Engineer: The target is a response regulatory domain-containing protein from Chloroflexota: MVAYGTNRNINELQTVLIISRDVELVSLWETFFEQKNYRVVSEATAVRGLQSAQMLTPALILLNFDGSLPLEEQLEICQSVRLTTDGTLILLAPERDKLEIAKYYRAGVDEYISTPISPMALVIKCVTWLARQDWIVPRRQPIQVFV

The starting nanobody is: QVQLVESGGGLVQPGGSLRLSCAASGSSFSLSMTGWYRQAPGKQRELVAHILNDESTLYADSVKGRFTISRDNAKNTVYLQMNSLKPEDTAVYYCNELTRYRTGPGRYGGSRYSSWGQGTQVTVSS

The two are predicted to dock like this:
């Protein structure tokens, strides 16, 4: 199996990091992701989320803004998360105009999703991103099989 | 490789102030993030504040309005100004620098390189 390139060790679960203050949505998301065999870590604040991203190197970060933060602070958080980890960065926020959405992408967001969205629909979108990560971690890094 | 030296800790009374310094040595990079962390006895290390090369900052809620992080790029030094100190701020304070280089809008390449200093003790006691 080592000869098949960079496939993950079958005993190693991918980590999803959720950064959100919405306890009820987080509980639903955790349930759905765990049913799909992901390890889930949840943090209520950006600062705790950044610390977890550095320690865990998550495969996907779900960043949920409820509209209470100014856009500038949201962009600073996105940029910091992107700098901290290579994981897929999914941003949930209320509806934004095209110019504001472009700022999210320049900050390193992989997909912006306007809220509301059903919890299951969101998990399916995230899992689709995770499944498409059949790519080798950036070509600038050697392909490694660590067993 | 970046080497970090923290300084400026000490004993201070409640309501007092201290200024911590994190001096970095090594190659200059286009993007970095420097964070101050603290670890109180019996607790996990926690992020207190961080600053990016463009001087964007984030603070833990427990220190907002009291602590200010800043950088002096000419000296390769990041500072943490701590005002209105409380006994709860007692901890060993560590700086950490994360260095990456930018390969495009919102994209970074190369190894994620993280360095820690040895820490500086801050004690706030009446």
């Amino acid at each position: 199996m080592v000869a098949y390139g960079t496939n993950r060790n079958i005993n190693e679960l991918q980590t999803v990091l959720i950064i959100s203050r919405d306890v009820e949505l987080v509980s639903l998301w955790e349930t759905f992701f765990e049913q799909k065999n992901y390890r889930v870590v949840s943090e209520a604040t950006a600062v705790r989320g950044l610390q977890s991203a550095q320690m865990l190197t998550p495969a996907l970060i779900l960043l949920n803004f409820d509209g209470s933060l100014p856009l500038e602070e949201q962009l600073e958080i996105c940029q910091s998360v992107r700098l901290t980890t290579d994981g897929t960065l999914i941003l949930l926020a209320p509806e934004r105009d095209k110019l504001e959405i472009a700022k999210y992408y320049r900050a390193g967001v992989d997909e912006y999703i306007s809220t509301p969205i059903s919890p299951m629909a969101l998990v399916i979108k995230c899992v689709t991103w995770l499944a498409r990560q059949d790519w080798i971690v950036p070509r600038r890094q050697p392909i490694q099989v660590f067993v | 490789q970046v080497q970090l030296v923290e300084s400026g800790g000490g004993l201070v009374q409640p309501g007092g102030s201290l200024r911590l310094s994190c001096a970095a040595s090594g190659s200059s990079f286009s993007l970095s993030m420097t964070g101050w962390y603290r670890q109180a006895p019996g607790k996990q290390r926690e992020l207190v504040a961080h600053i990016l090369n463009d001087e964007s900052t984030l603070y833990a809620d427990s220190v907002k309005g009291r602590f200010t992080i800043s950088r002096d790029n000419a000296k390769n030094t990041v500072y943490l100004q701590m005002n209105s100190l409380k006994p709860e701020d007692t901890a060993v304070y560590y700086c950490n620098e994360l260095t990456r280089y930018r390969t495009g809008p919102g994209r970074y390449g190369g190894s994620r390189y993280s360095s820690w200093g040895q820490g500086t003790q801050v004690t706030v006691s009446s």

How does it sit?

Analyst: It lies across a mostly helical surface. Numbering each chain sequentially, the binder's framework residues Tyr37, Arg45 and Leu47 meet the target's Val47, Gln51 and Gln54. CDR2 runs along target residues Glu76 to Ser80, and Met33 in CDR1 rests on target Leu83. CDR3 also covers Leu83, forms a salt bridge to target Asp86 and reaches target Arg106. These structures and all binding changes are a model's predictions, not measurements.

Engineer: The first round puts P105D and Y113D into CDR3. What happens?

Analyst: Computed binding goes down sharply. Pro105 only grazes target Arg106 and Tyr113 has no steady partner, yet with both replaced by aspartate, the nanobody cannot be placed reliably. The old contacts don't explain the loss.

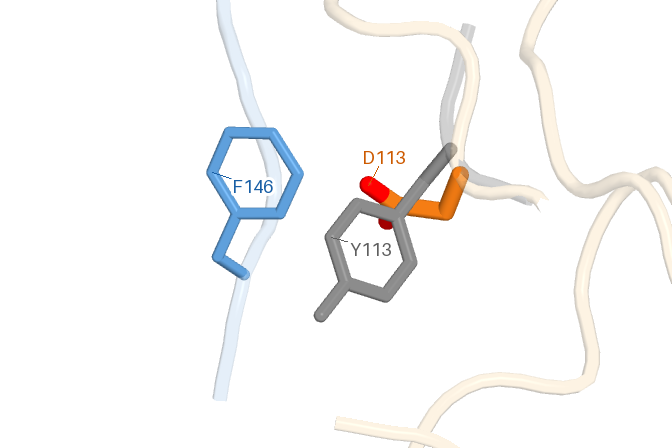
Y113D is shown near target Phe146, with the old side chain gray, the new one orange and target residues blue. In every panel, a dashed line is a polar contact in that particular model; the description keeps to bonds found in a majority of the models.

Engineer: What about L52T in CDR2, with Y101I and Y108W in CDR3?

Analyst: Predicted binding is much weaker, and no dependable pose emerges. In the parent sequence, Leu52 lies against target Gln79, Tyr108 covers target Arg82 and Leu83, and Tyr101 has no lasting contact. Threonine may be too short or tryptophan too bulky, but their effects can't be separated.

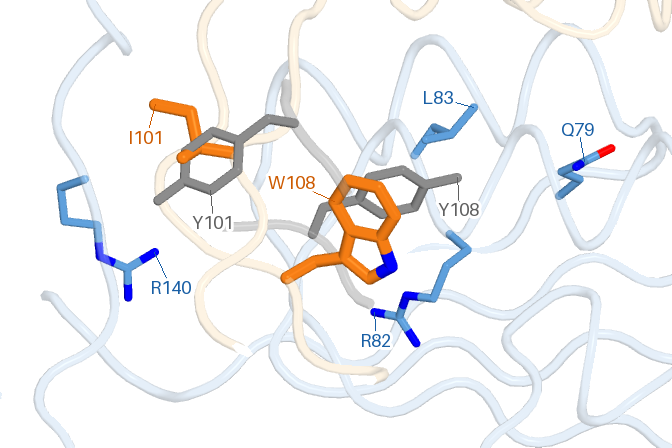
Y108W and Y101I are shown with target Gln79, Arg82, Leu83 and Arg140.

Engineer: And S56R in CDR2 with G106F in CDR3?

Analyst: That variant is far less likely to bind, by the model, and its placement is uncertain. Binder Ser56 sits against target Glu76, while binder Gly106 shares a backbone hydrogen bond with target Arg106. Arginine could complement the glutamate's charge, but either large replacement may crowd its site.

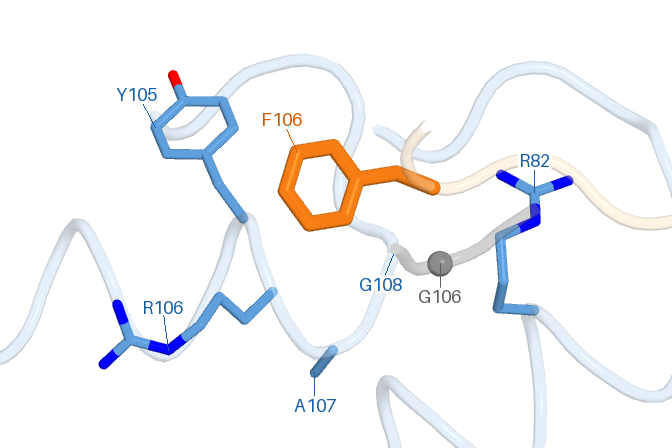
G106F appears with target Arg82, Tyr105, Arg106, Ala107 and Gly108.

Engineer: What does Y108P do alone?

Analyst: The modelled interaction gets weaker. Tyrosine's packing against target Arg82 and Leu83 gives way to a proline that just brushes target Asp86, and the pose shifts. Losing the broad ring probably matters, though proline may also bend the loop.

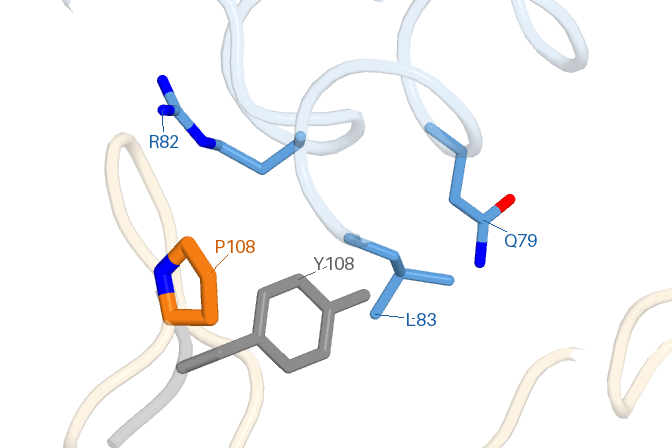
Y108P is shown beside target Gln79, Arg82 and Leu83.

Engineer: How about L31D in CDR1?

Analyst: Computed binding goes up, so L31D joins the parent sequence. Leucine has no steady contact, and aspartate only skims target Leu83. Elsewhere, binder Met33 gains packing against target Ser80 and binder Leu47 against target Gln51, while binder His50 loses it against target Leu50. Aspartate may suit an exposed loop position better, helping indirectly.

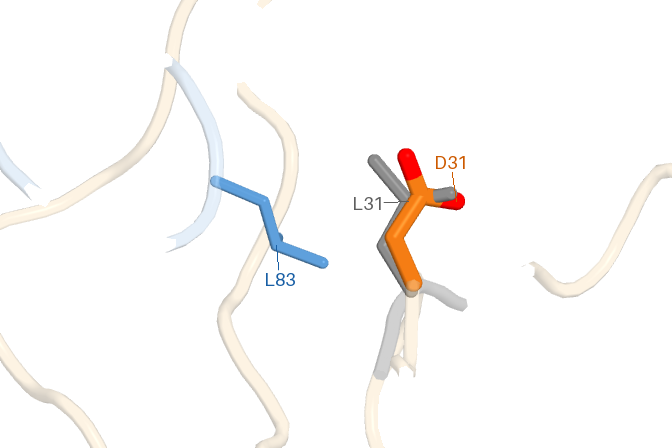
L31D is shown with target Leu83.

Engineer: Next come T57I in CDR2 and S114E in CDR3. How do they fare?

Analyst: Predicted binding is far weaker. Position 57 lightly touches target Glu76 with either side chain. The longer Glu114 turns a glancing contact with target Gln54 into a hydrogen bond, but binder Leu52 comes off target Gln79. That lost packing may contribute, though neither mutation can be singled out.

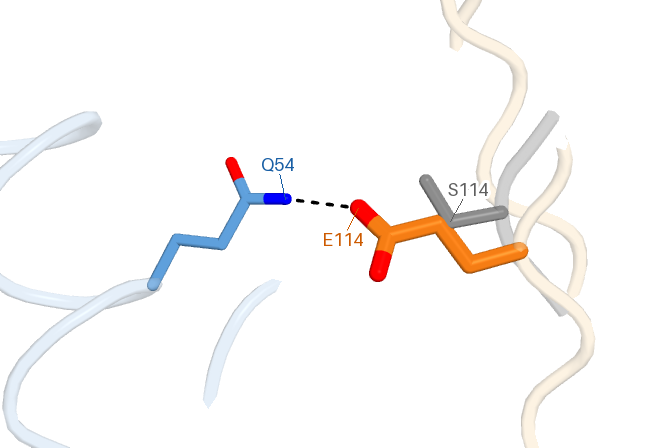
S114E appears beside target Gln54.

Engineer: What about P105D by itself?

Analyst: Computed binding is essentially unchanged, and the parent sequence stays. Aspartate grazes target Arg106 as proline does. The pose shifts, adding hydrogen bonds from binder Ser56 to target Glu76 and from binder Arg102 to the backbone of target Arg106, while framework contacts with target Gln51 are lost. These may cancel out. The first round's loss therefore seems to involve Y113D, alone or in combination.

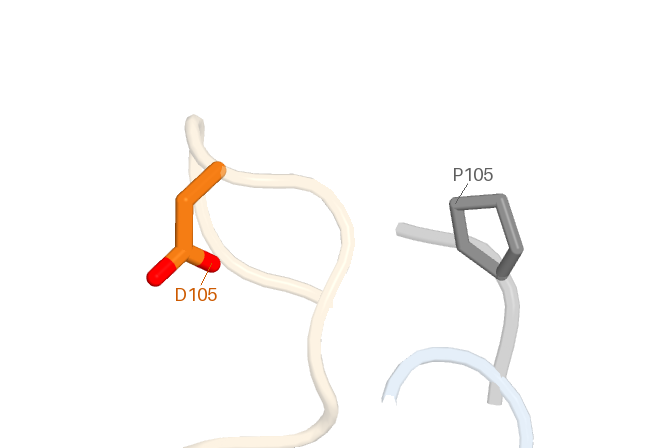
P105D is shown with the binders superimposed and no target residue near enough to draw.

Engineer: And M33A in CDR1 with Y59L in CDR2?

Analyst: The modelled interaction gets stronger, and both carry forward. Methionine packs against target Ser80 and Leu83, whereas alanine hardly reaches Leu83. Position 59 still skims target Val47. Binder His50 gains packing against target Leu50 and Ser80, although binder Lys64 loses a salt bridge to target Glu73. A smaller residue 33 might let the histidine settle closer, but Y59L could contribute too.

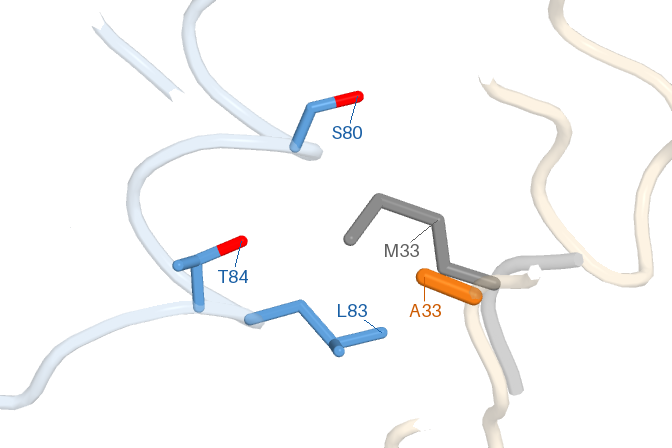
M33A is shown with target Ser80, Leu83 and Thr84.

Engineer: What comes of P105D, S111T and S114E together in CDR3?

Analyst: Predicted binding is stronger, so all three enter the parent sequence. Neither Asp105 nor Thr111 holds a steady contact, while Glu114 again hydrogen-bonds to target Gln54. Binder Tyr37 loses its own bond to that glutamine, but binder Gln44, Leu47 and Leu52 gain packing against target Met55, Leu50 and Glu76, respectively. The benefit may come from this resettling. S114E's earlier showing could reflect T57I or the different parent sequence.

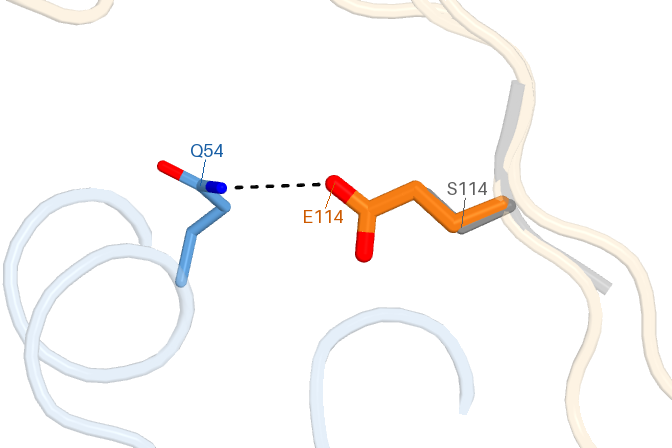
S114E is shown at target Gln54, with the binders superimposed.

Engineer: How about S32R in CDR1, with R100T and R112Y in CDR3?

Analyst: Computed binding drops steeply, leaving no trustworthy pose. Ser32 only brushes target Leu83, but the parent sequence's Arg100 and Arg112 both pack against that leucine and form salt bridges to target Asp86. Arg112 also bonds to the backbone of target Thr84. Removing both positive charges is a plausible cause, though S32R is not ruled out.

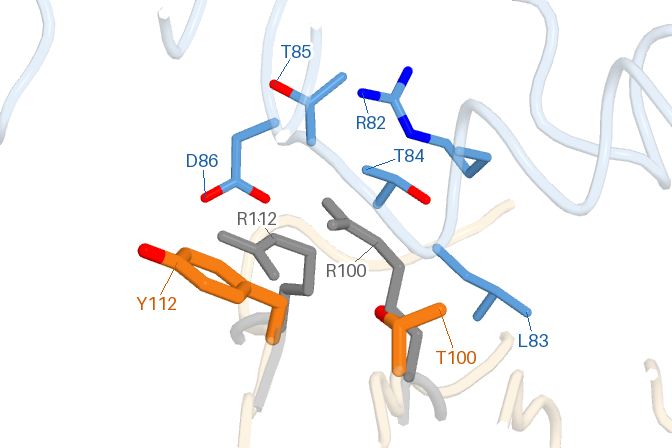
R112Y and R100T are overlaid beside target Arg82, Leu83, Thr84, Thr85 and Asp86.

Engineer: And L52F, R102W and T111S?

Analyst: By the model, this variant is much less likely to bind, and it has no clear placement. Binder Leu52 now nestles among target Glu76, Gln79 and Ser80, where a rigid ring may fit poorly. Arg102 in CDR3 lies against target Arg106 and bonds to its backbone, which tryptophan may not reproduce. T111S reverts a position without steady contact.

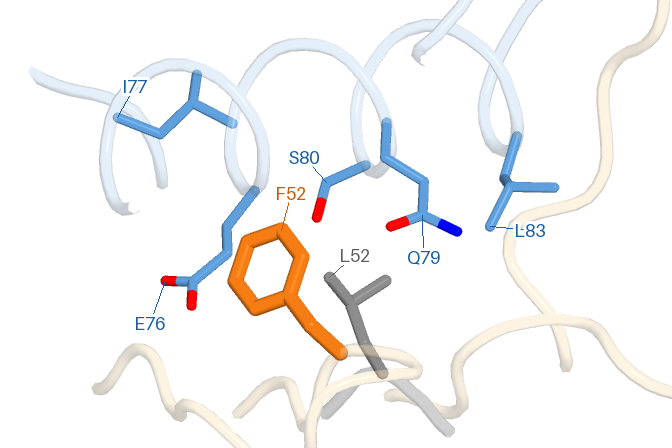
L52F is overlaid among target Glu76, Ile77, Gln79, Ser80 and Leu83.

Engineer: What do L52H, L58G and R102D give?

Analyst: The modelled interaction gets far weaker, again without a reliable pose. Histidine makes the Leu52 site polar, glycine removes the CDR2 side chain resting on target Ala46, and aspartate lacks arginine's reach. Any attraction between binder Asp102 and target Arg106 apparently fails to compensate.

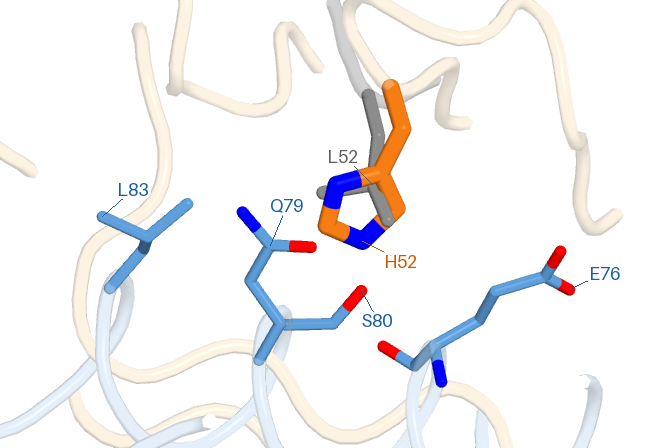
L52H is overlaid near target Glu76, Gln79, Ser80 and Leu83.

Engineer: What about N53S in CDR2 with L98D in CDR3?

Analyst: Predicted binding is much weaker, and the nanobody adopts a different pose. Leu98 packs against target Leu83 and Thr84, whereas Asp98 ends up against target Ser27. Ser53 bonds to target Glu24, where asparagine has no steady partner. Burying a charge beside Leu83 would be costly, which may explain the move.

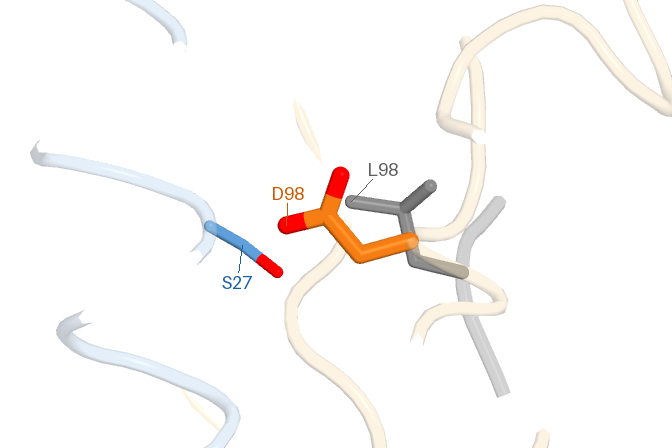
L98D is shown with target Ser27, with the binders superimposed.

Engineer: How does R100F do on its own?

Analyst: Computed binding goes down a long way, and no convincing pose remains. Phenylalanine could in principle cover target Leu83, but it cannot replace the salt bridge to target Asp86. This single mutation suggests that arginine's charge and flexibility matter here, despite the like charge of target Arg82 nearby.

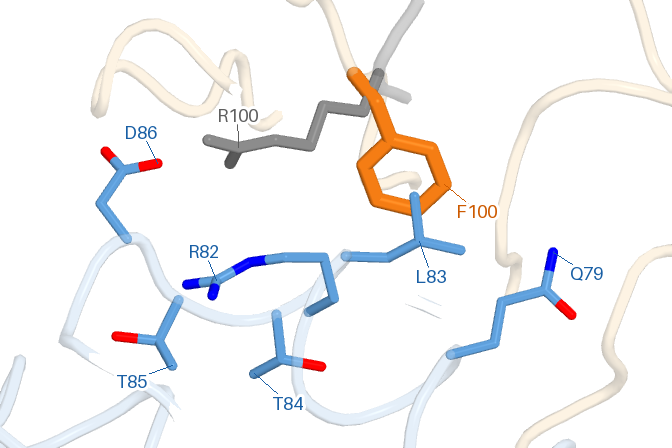
R100F is overlaid with target Gln79, Arg82, Leu83, Thr84, Thr85 and Asp86.

Engineer: And L52A with Y108Q?

Analyst: The modelled interaction weakens greatly. Ala52 loses leucine's hold on target Glu76, Gln79 and Ser80. Gln108 still packs against target Arg82 and Leu83 and adds a backbone bond to target Arg106, but gives up tyrosine's hydrogen bond to target Gln79 and its packing there and on target Ala107. Both mutations uncover Gln79, which may be the cost.

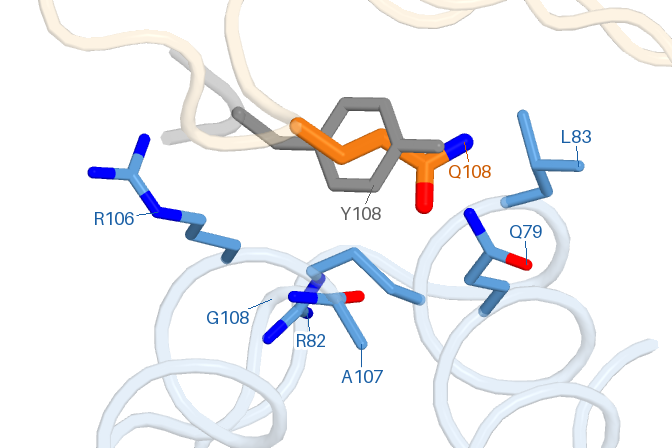
Y108Q appears with target Gln79, Arg82, Leu83, Arg106, Ala107 and Gly108.

Engineer: What if Y108Q comes with G106N?

Analyst: Predicted binding is far weaker here too. Asn106 leans on target Arg82 in place of glycine's backbone bond to target Arg106, and Gln108 has no steady contact. The pose shifts, restoring framework contacts with target Gln51 and Gln54, which seemingly cannot make up for the loosened CDR3.

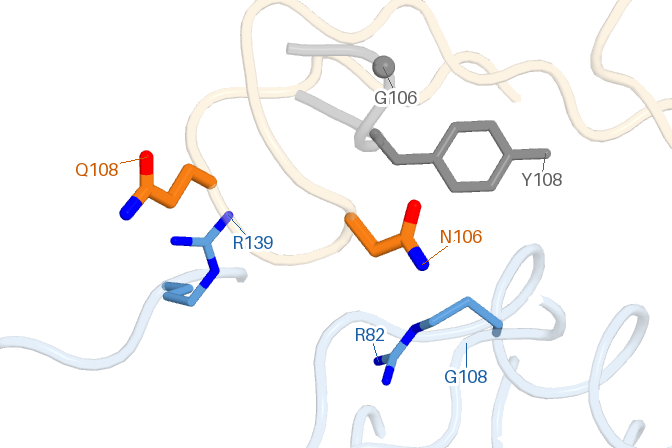
Y108Q and G106N are shown with target Arg82, Gly108 and Arg139, with the binders superimposed.

Engineer: Which design is best overall?

Analyst: The one carrying L31D, M33A, Y59L, P105D, S111T and S114E: QVQLVESGGGLVQPGGSLRLSCAASGSSFSDSATGWYRQAPGKQRELVAHILNDESTLLADSVKGRFTISRDNAKNTVYLQMNSLKPEDTAVYYCNELTRYRTGDGRYGGTRYESWGQGTQVTVSS

Its predicted binding is far stronger than the starting design's, and its interface is modelled with confidence.

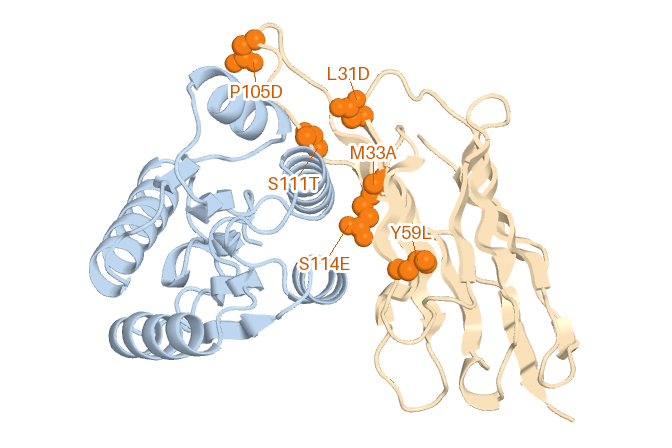
The whole final complex shows the target in pale blue, the binder in pale orange and the side chains that differ from the start as orange spheres.

Engineer: So what does this target want from a binder?

Analyst: The predictions favor covering target Leu83 with nonpolar surface and meeting target Asp86 with positive charge. Binder Leu98, Arg100 and Arg112 do that, while Tyr108 supplies a ring and a hydrogen bond to target Gln79. Single mutations support Arg100 and Tyr108; the evidence for the other two comes from combinations.

Around that core, the predictions favor a medium aliphatic side chain at binder position 52, glycine at 106 and a long hydrogen-bond donor at 102, with binder Leu47 and His50 against target Leu50. Aspartate is preferred to leucine at binder position 31. A small residue at 33 and a glutamate at 114 accompany gains without being isolated. By the model, the things to avoid are removing the arginines facing Asp86 and putting proline at 108, and probably also charging position 98, resizing 52 or enlarging 106.